Design review of an antibody Fv against Helicobacter KhpA

The target is KhpA, an RNA-binding protein from Helicobacter. Its sequence, which may represent a single domain, is: MVEKFLETYVKKIVASPDKVSIRSSQGDGVRLLDVFVSVDDMGRVIGKDGRMIVSLKTFVSGCKAKDGMTYKITVHPCE

The site spans a helical face with exposed hydrophobic side chains and several lysines, the neighboring beta strands, and the acidic C-terminal residue.

The starting Fv has these heavy and light variable domains: VH: EVQLVESGGGLVQPGGSLRLSCVASGFTFSNNEMNWVRQAPGKGLEWLSYISSSGGRIYYADSVKGRFTISRDNAKNSMYLQMNSLRAEDTAVYYCVRLFTLTIDDDGWYDENSWGQGTLVTVSS VL: DIVMTQSPLSLPVTPGEPASISCRSSQSLLNGDLNLLDWYLQKPGQSPQLLIYLASNRASGVPDRFSGSGSGTDFTLKISRVEAEDVGVYYCMQLYNLYTFGQGTRLEIK

The two are predicted to dock like this:
């Protein structure tokens, strides 16, 4: 569920939304969200003005406020 | 705790071959891109090769292109470097490295970076 | 290819004094508002450790006496007050197109 919302959000930000995927896992009380984007979109996730990083931070904080779990997003280039 | 452990170094003659291994733990290896970096004795760091999380995207430094082959086995949490046609200038400590991983949490964002302890390769005639 | 040039290559420092290390790239490392430049310290007998990422952000556990600045092609690592534990070789690394390290700056106590 969180994965689907994050996927939809990231797809709106990137230039190649068809290459976006999310893998989730959980360990040590932390929910891990591994976000895969195109190589070219890695620069967009880092952000020209940092807005994508700020948006992802806000997303993580919102998820924690809603369900009390700690979330961590890690961004990777897709294949 | 993240650990990267290199092995397979040793003494080899010019023109010979070696295969280095790196075993990873403490993170989801199959989701992470990986790199090899080397350091000749008394010299600086040199990036050698990159491999994407699935192995589908691979890059090499010009100094090793055509002679070295990076690979990975995600089921074994392992990365490899096959080194062929070795030369004296390949003598170095070889590091298994996670060089850049953008991570965001509720405190901010940061670059997760991990280095192994290295394995020594000596190429001597 | 992006060439990374550090100066000085050797930096003897008296304990308690400031130190400054310069790193220059052959092309701009700016991607949007972020400079794709990291700094590493390799202490004697150890693997390199990340000090500063993306030009100005201190890595976890790095003392606040370390700071990074600069933009585009010219970057500086500063240590406000050098301590004995700061001895080692400092490297800048570009991450704009794959990875390239500078030659290193050896910081020593004189």
């Amino acid at each position: 569920m969180v994965e689907k919302f994050l996927e939809t959000y990231v797809k709106k930000i990137v230039a190649s939304p068809d290459k976006v995927s999310i893998r989730s896992s959980q360990g040590d009380g932390v929910r891990l969200l591994d976000v895969f984007v195109s190589v070219d979109d890695m620069g967009r996730v880092i952000g020209k003005d940092g807005r994508m990083i700020v948006s992802l931070k806000t997303f993580v904080s919102g998820c924690k406020a809603k369900d009390g779990m700690t979330y961590k997003i890690t961004v990777h280039p897709c294949e | 705790e993240v650990q990267l452990v290199e092995s397979g170094g040793g003494l080899v003659q010019p023109g010979g071959s070696l295969r280095l291994s790196c075993v990873a733990s403490g993170f989801t290896f199959s989701n992470n891109e990986m790199n090899w970096v080397r350091q000749a004795p008394g010299k600086g760091l040199e990036w050698l090769s990159y491999i994407s999380s699935s192995g589908g995207r691979i890059y090499y430094a010009d100094s090793v292109k055509g002679r070295f082959t990076i690979s990975r086995d995600n089921a074994k949490n392992s990365m490899y470097l096959q080194m062929n046609s070795l030369r004296a200038e390949d003598t170095a400590v070889y590091y298994c490295v996670r060089l850049f991983t953008l991570t965001i949490d509720d405190d901010g964002w940061y670059d997760e970076n991990s280095w192994g302890q290295g394995t020594l390769v000596t190429v001597s005639s | 290819d992006i060439v990374m040039t550090q100066s000085p290559l050797s930096l003897p420092v008296t304990p308690g004094e400031p130190a400054s290390i310069s790193c220059r790239s052959s092309q701009s490392l700016l991607n949007g508002d972020l400079n794709l430049l990291d700094w590493y310290l390799q202490k004697p007998g150890q693997s390199p450790q990340l000090l500063i990422y993306l030009a100005s952000n201190r890595a976890s556990g790095v003392p606040d006496r370390f700071s990074g600045s600069g933009s585009g092609t010219d970057f500086t690592l500063k240590i406000s007050r050098v301590e004995a534990e700061d001895v080692g070789v400092y490297y800048c690394m570009q991450l704009y197109n794959l990875y390239t390290f500078g030659q290193g700056t050896r910081l020593e106590i004189k």

All structures and outcomes here are computed, and none has been checked by experiment. Numbering is sequential along each chain and follows no antibody scheme. Binder residues are labeled heavy or light, and unlabeled residues belong to the target. Each candidate is made from, and compared with, the best design so far, called the reference.

At the start, heavy CDR3 pairs its backbone with target I73 and V75, heavy CDR2 surrounds E79, and light CDR1 lies against I46 and the loop that follows it.

The first candidate combines heavy I104M and heavy D105M in CDR3, and it ranks worse. Heavy M104 keeps the backbone bond to I73 and adds packing against I53, while heavy M105 settles against K72. That lysine loses its hydrogen bond with heavy Y110, so the added packing may not repay the disturbance to its polar surroundings.

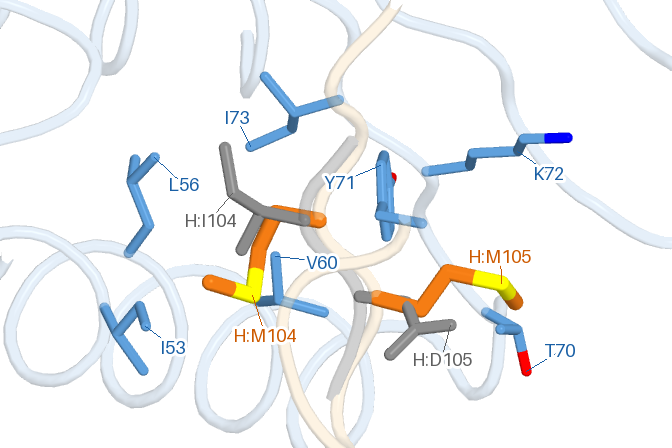
Heavy I104M and heavy D105M near I53, L56 and K72, with old side chains in gray, new ones in orange and target residues in blue. Here and below, any dashes link polar atoms that lie close in one sampled model; only those that persist from model to model count as bonds in the text.

Heavy S54R, in CDR2, is predicted to boost binding and becomes the reference. The arginine keeps the backbone bond and packing with E79, gives up the serine's side-chain hydrogen bond, and sits near the like-charged R23. These contacts do not explain the gain, though longer-range attraction to the acidic terminus is plausible.

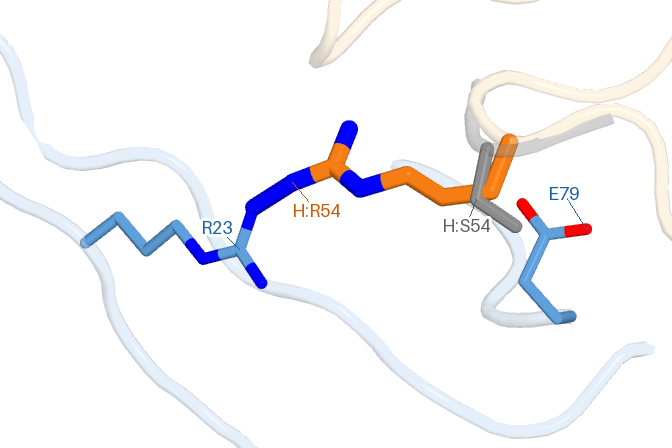
Heavy S54R with target R23 and E79.

With heavy T28L, heavy E33N and heavy S53A together, predicted affinity is far lower. In the reference, heavy T28 only grazes S25, heavy E33 rests on P77, and heavy S53 hydrogen bonds to E79. The candidate cannot be placed reliably on the target, so its contacts and each mutation's share of the loss are unknown.

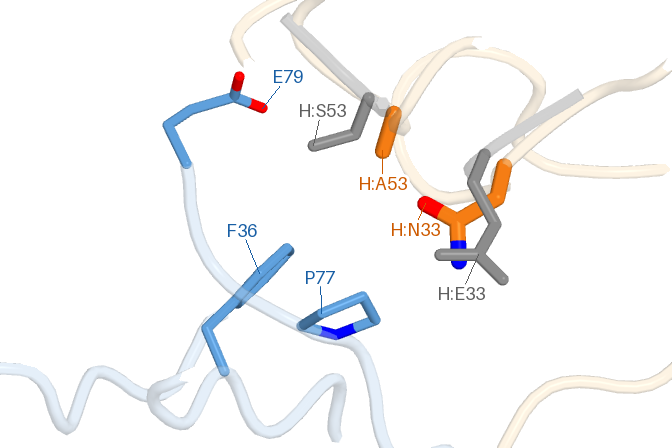
Heavy S53A and heavy E33N, overlaid on the reference pose, near target F36, P77 and E79.

A candidate carrying heavy N31Q, heavy D106E and light L34S is computed to be unfavorable. Heavy E106 preserves the salt bridge to K64, and light S34 gains hydrogen bonds to the backbone of I46 and G47. In CDR1, however, heavy Q31 loses the asparagine's hydrogen bonds to R23 and D34. The longer amide may fit that polar pair poorly, although its effect is not isolated.

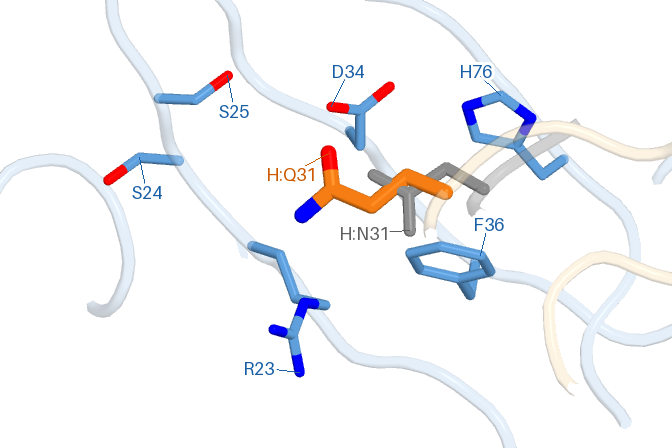
Heavy N31Q beside target R23, D34, F36 and H76.

Heavy L102Y, in CDR3, is predicted to diminish binding. The backbone pairing with V75 survives, but the side chain trades packing on I53 for M42 and I46. With these neighbors, the larger ring seems to suit the hydrophobic patch less well than leucine.

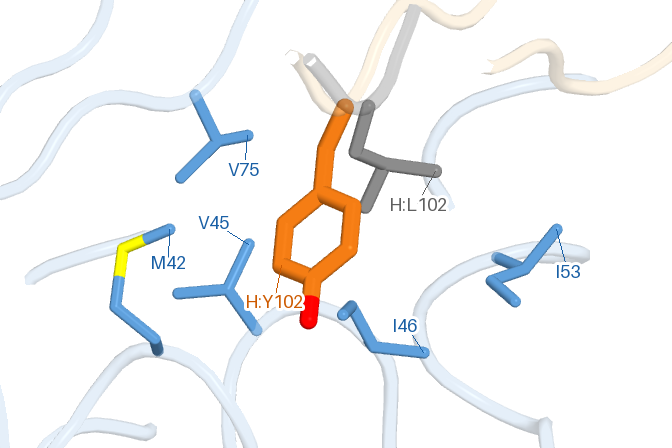
Heavy L102Y among target M42, I46, I53 and V75.

The CDR2 mutation heavy R57K ranks worse. Arginine lies against P77 and hydrogen bonds to the backbone of C78, whereas lysine engages E79 instead. Since the charge is unchanged, the reach and shape of the guanidinium group probably matter.

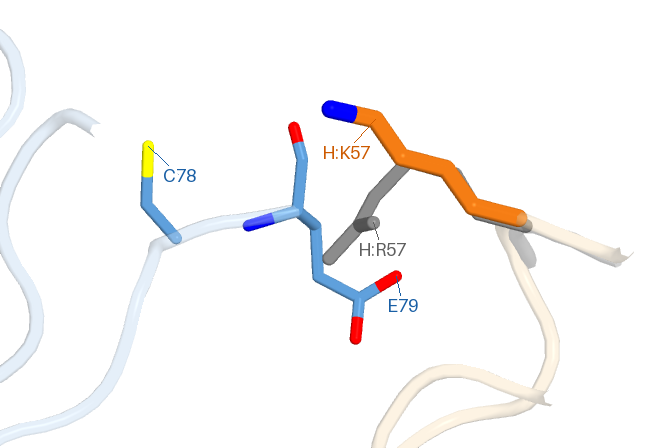
Heavy R57K near target C78 and E79, with the old binder overlaid on the new pose.

Pairing heavy I104Q with heavy D106Q is predicted to be severely damaging. Heavy Q104 keeps the backbone bond to I73 but no longer packs against it, and it brings a polar amide into a largely nonpolar spot. Heavy Q106 loses the K64 salt bridge, and the bridge from heavy E112 to K72 also disappears. Poorer packing and lost charge pairing could both contribute.

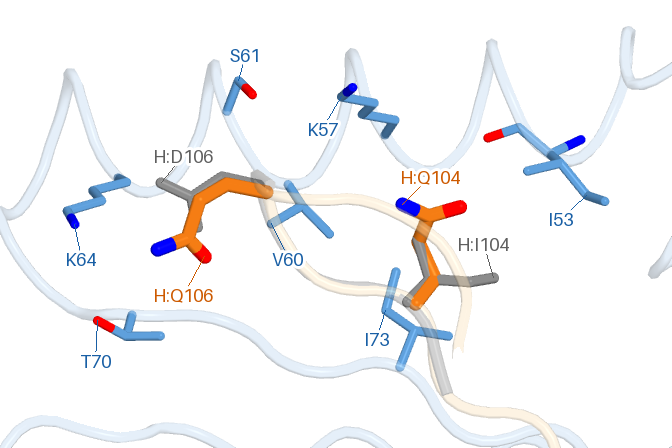
Heavy I104Q and heavy D106Q with target I53, K57, K64 and I73.

Heavy F100N, heavy D106F and heavy W109F, all in CDR3, together rank far worse. They replace residues that respectively cover I46, pair with K64 and lean on I53. No dependable bound arrangement emerges, so it is only an inference that too many anchors are disturbed at once.

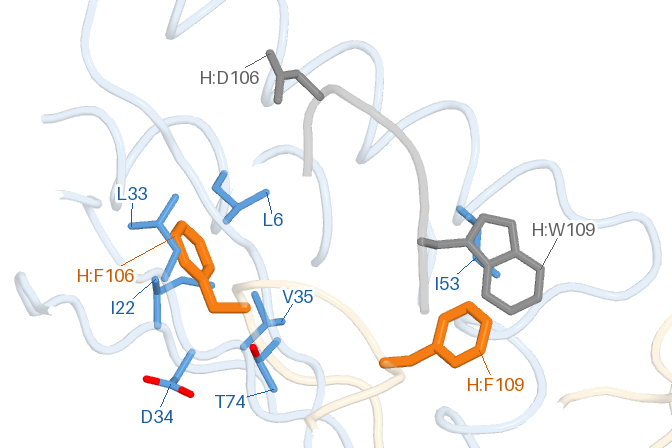
Heavy D106F and heavy W109F, overlaid on the reference pose, with target residues including L33, D34, I53 and T74.

Predicted affinity is lower for the combination of heavy S53V, heavy I104L and light G32W. Heavy L104 retains the isoleucine's contacts, and light W32 reaches G43 and R44. Heavy V53, however, loses the serine's hydrogen bonds to E79, a plausible cost. Heavy L102 also lets go of I53, and heavy E112 of K72.

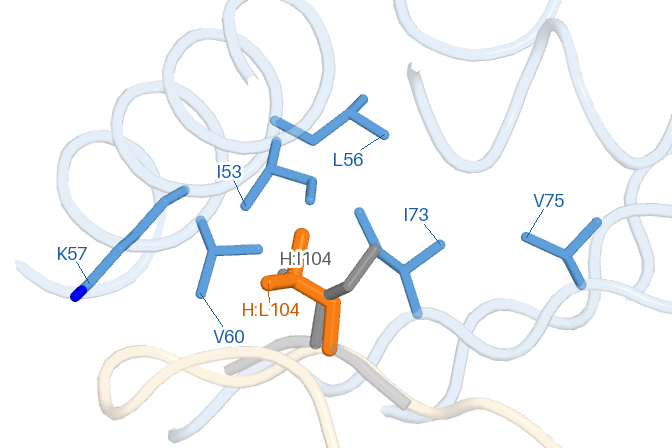
Heavy I104L among target I53, L56, K57 and I73.

Heavy G55D, heavy W109F and light D33E are jointly computed to be unfavorable. Heavy F109 still meets I53, and light E33 adds a backbone bond to K48. Heavy D55 makes new contacts with the terminus but puts a negative charge beside E79, while heavy S52 and heavy S53 lose their bonds to that residue. Repulsion or the loss of glycine's flexibility may unsettle the loop.

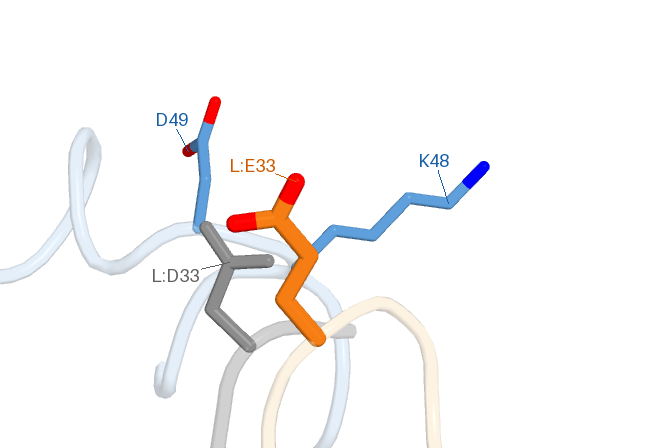
Light D33E beside target K48 and D49.

Heavy R57A is predicted to diminish binding. Alanine is too short to keep the P77 packing or the C78 backbone bond, and it merely brushes E79. Taken with the lysine result, this points to a specific role for arginine.

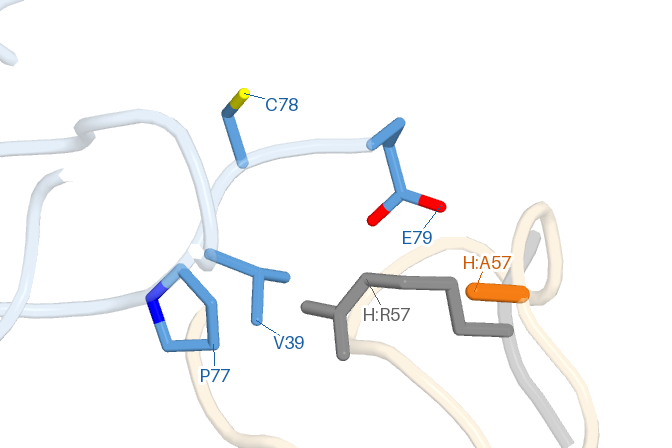
Heavy R57A with target V39, P77, C78 and E79.

The reversion heavy R54S, combined with heavy D106F, ranks far worse. Serine regains its hydrogen bond to E79 but undoes an earlier gain, and heavy G56 loses its backbone bond there. Heavy F106 lies against S61 and K64 with no charge to offer the lysine, which probably adds to the loss.

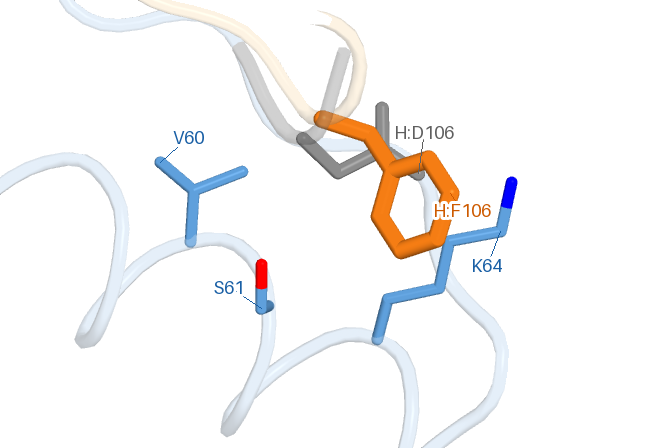
Heavy D106F near target V60, S61 and K64.

Light L36F, in CDR1, is predicted to be tolerated, ranking about level with the reference. Neither side chain touches the target consistently. Elsewhere, heavy L102 loses contact with I53 and light D33 no longer sits close to the like-charged D49. The reference still carries only heavy S54R.

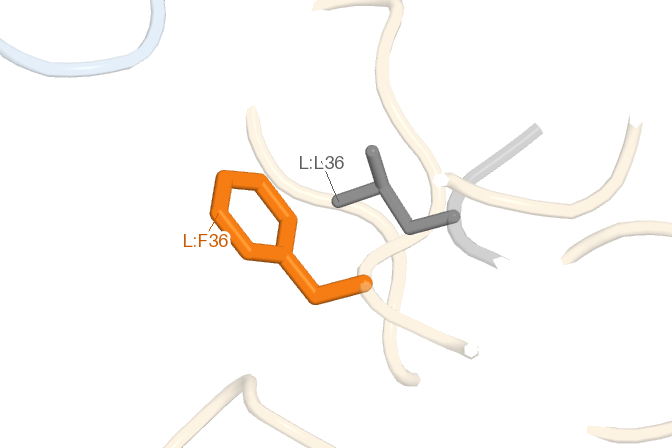
Light L36F, with no target residue close enough to be drawn.

Heavy G56K with heavy L102Y is predicted to be damaging. Heavy K56 keeps the backbone bond to E79 and adds packing there. Heavy Y102 exchanges packing on I53 and V75 for I46, and the salt bridge from heavy E112 to K72 is lost. The result resembles that of the tyrosine alone, leaving the lysine's effect unclear.

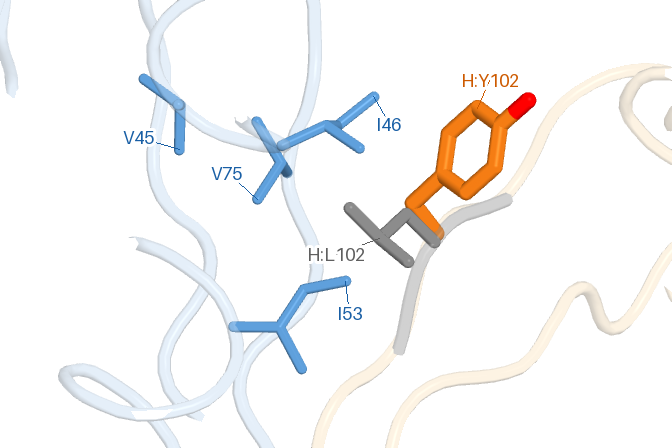
Heavy L102Y near target V45, I46, I53 and V75.

Heavy I104V, light G32A and light L34V together give higher predicted affinity, and all three enter the reference. Heavy V104 keeps its backbone bond to I73 while shifting some packing from I73 to I53. Light A32 meets G43 and R44, where glycine made little contact, and light V34 extends from I46 to G43 and G47. Heavy F100 and heavy L102 also gain M42, and heavy W109 gains I46, although heavy T103 loses its hydrogen bond to T74. Compact nonpolar side chains may let both chains sit more snugly on the helical face, but no single mutation can be credited.

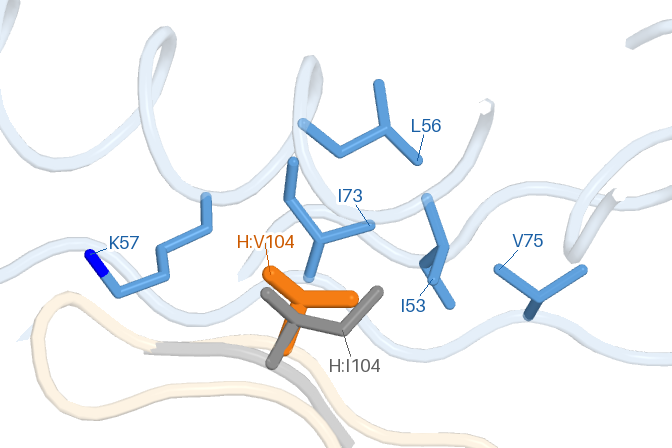
Heavy I104V among target I53, L56, K57, I73 and V75.

On this reference, heavy L102Y plus light L36F is predicted to be advantageous, and both are kept. Heavy Y102 gives up packing on I53 and V75 but holds M42, I46 and its backbone pairing. Light F36 now reaches G43, heavy F100 gains V39 and P77, and heavy T103 recovers its bond to T74, while heavy E112 loses K72. Neither mutation helps alone on the earlier reference, so the benefit presumably depends on their pairing, on the three preceding mutations, or on both.

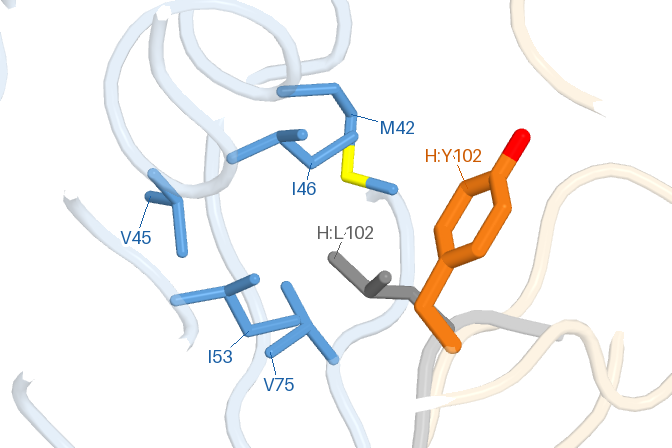
Heavy L102Y with target M42, V45, I46, I53 and V75.

This candidate is the best overall, ranking far better than the start, with a confidently predicted interface. It carries heavy S54R, heavy L102Y, heavy I104V, light G32A, light L34V and light L36F.

Its sequence is: VH: EVQLVESGGGLVQPGGSLRLSCVASGFTFSNNEMNWVRQAPGKGLEWLSYISSRGGRIYYADSVKGRFTISRDNAKNSMYLQMNSLRAEDTAVYYCVRLFTYTVDDDGWYDENSWGQGTLVTVSS VL: DIVMTQSPLSLPVTPGEPASISCRSSQSLLNADVNFLDWYLQKPGQSPQLLIYLASNRASGVPDRFSGSGSGTDFTLKISRVEAEDVGVYYCMQLYNLYTFGQGTRLEIK

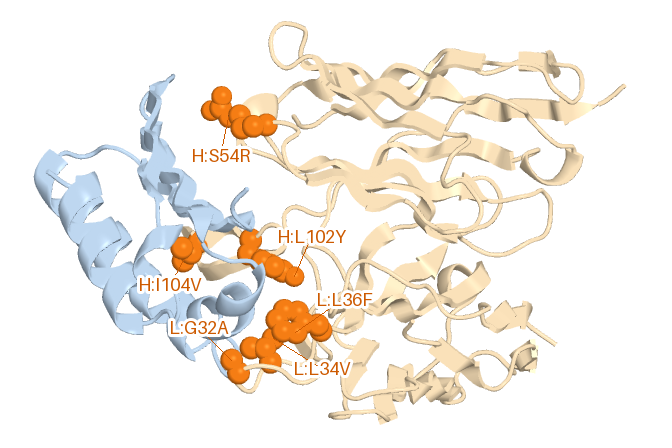
The final complex, with the target in pale blue, the binder in pale orange and side chains that differ from the start as orange spheres.

The predictions favor a heavy CDR3 that pairs its backbone with I73 and V75 and covers the adjacent hydrophobic surface. The best design does this with aromatics at heavy 100, 102 and 109 and valine at heavy 104, supported by small nonpolar residues at light 32 and 34 and phenylalanine at light 36. Tyrosine at heavy 102 is favored only in that company. At the target's C-terminus, single mutations support arginine at heavy 54 and 57. Combined mutations suggest, less firmly, keeping serine at heavy 53 for E79, asparagine at heavy 31 for R23 and D34, and aspartate at heavy 106 for K64.

The predictions argue against an acid beside E79, a longer or polar side chain at heavy 104, and especially the removal of the charge at heavy 106, though each is seen only alongside other mutations. They tend to reward added packing when the polar anchors at R23, D34, K64 and the C-terminus stay in place.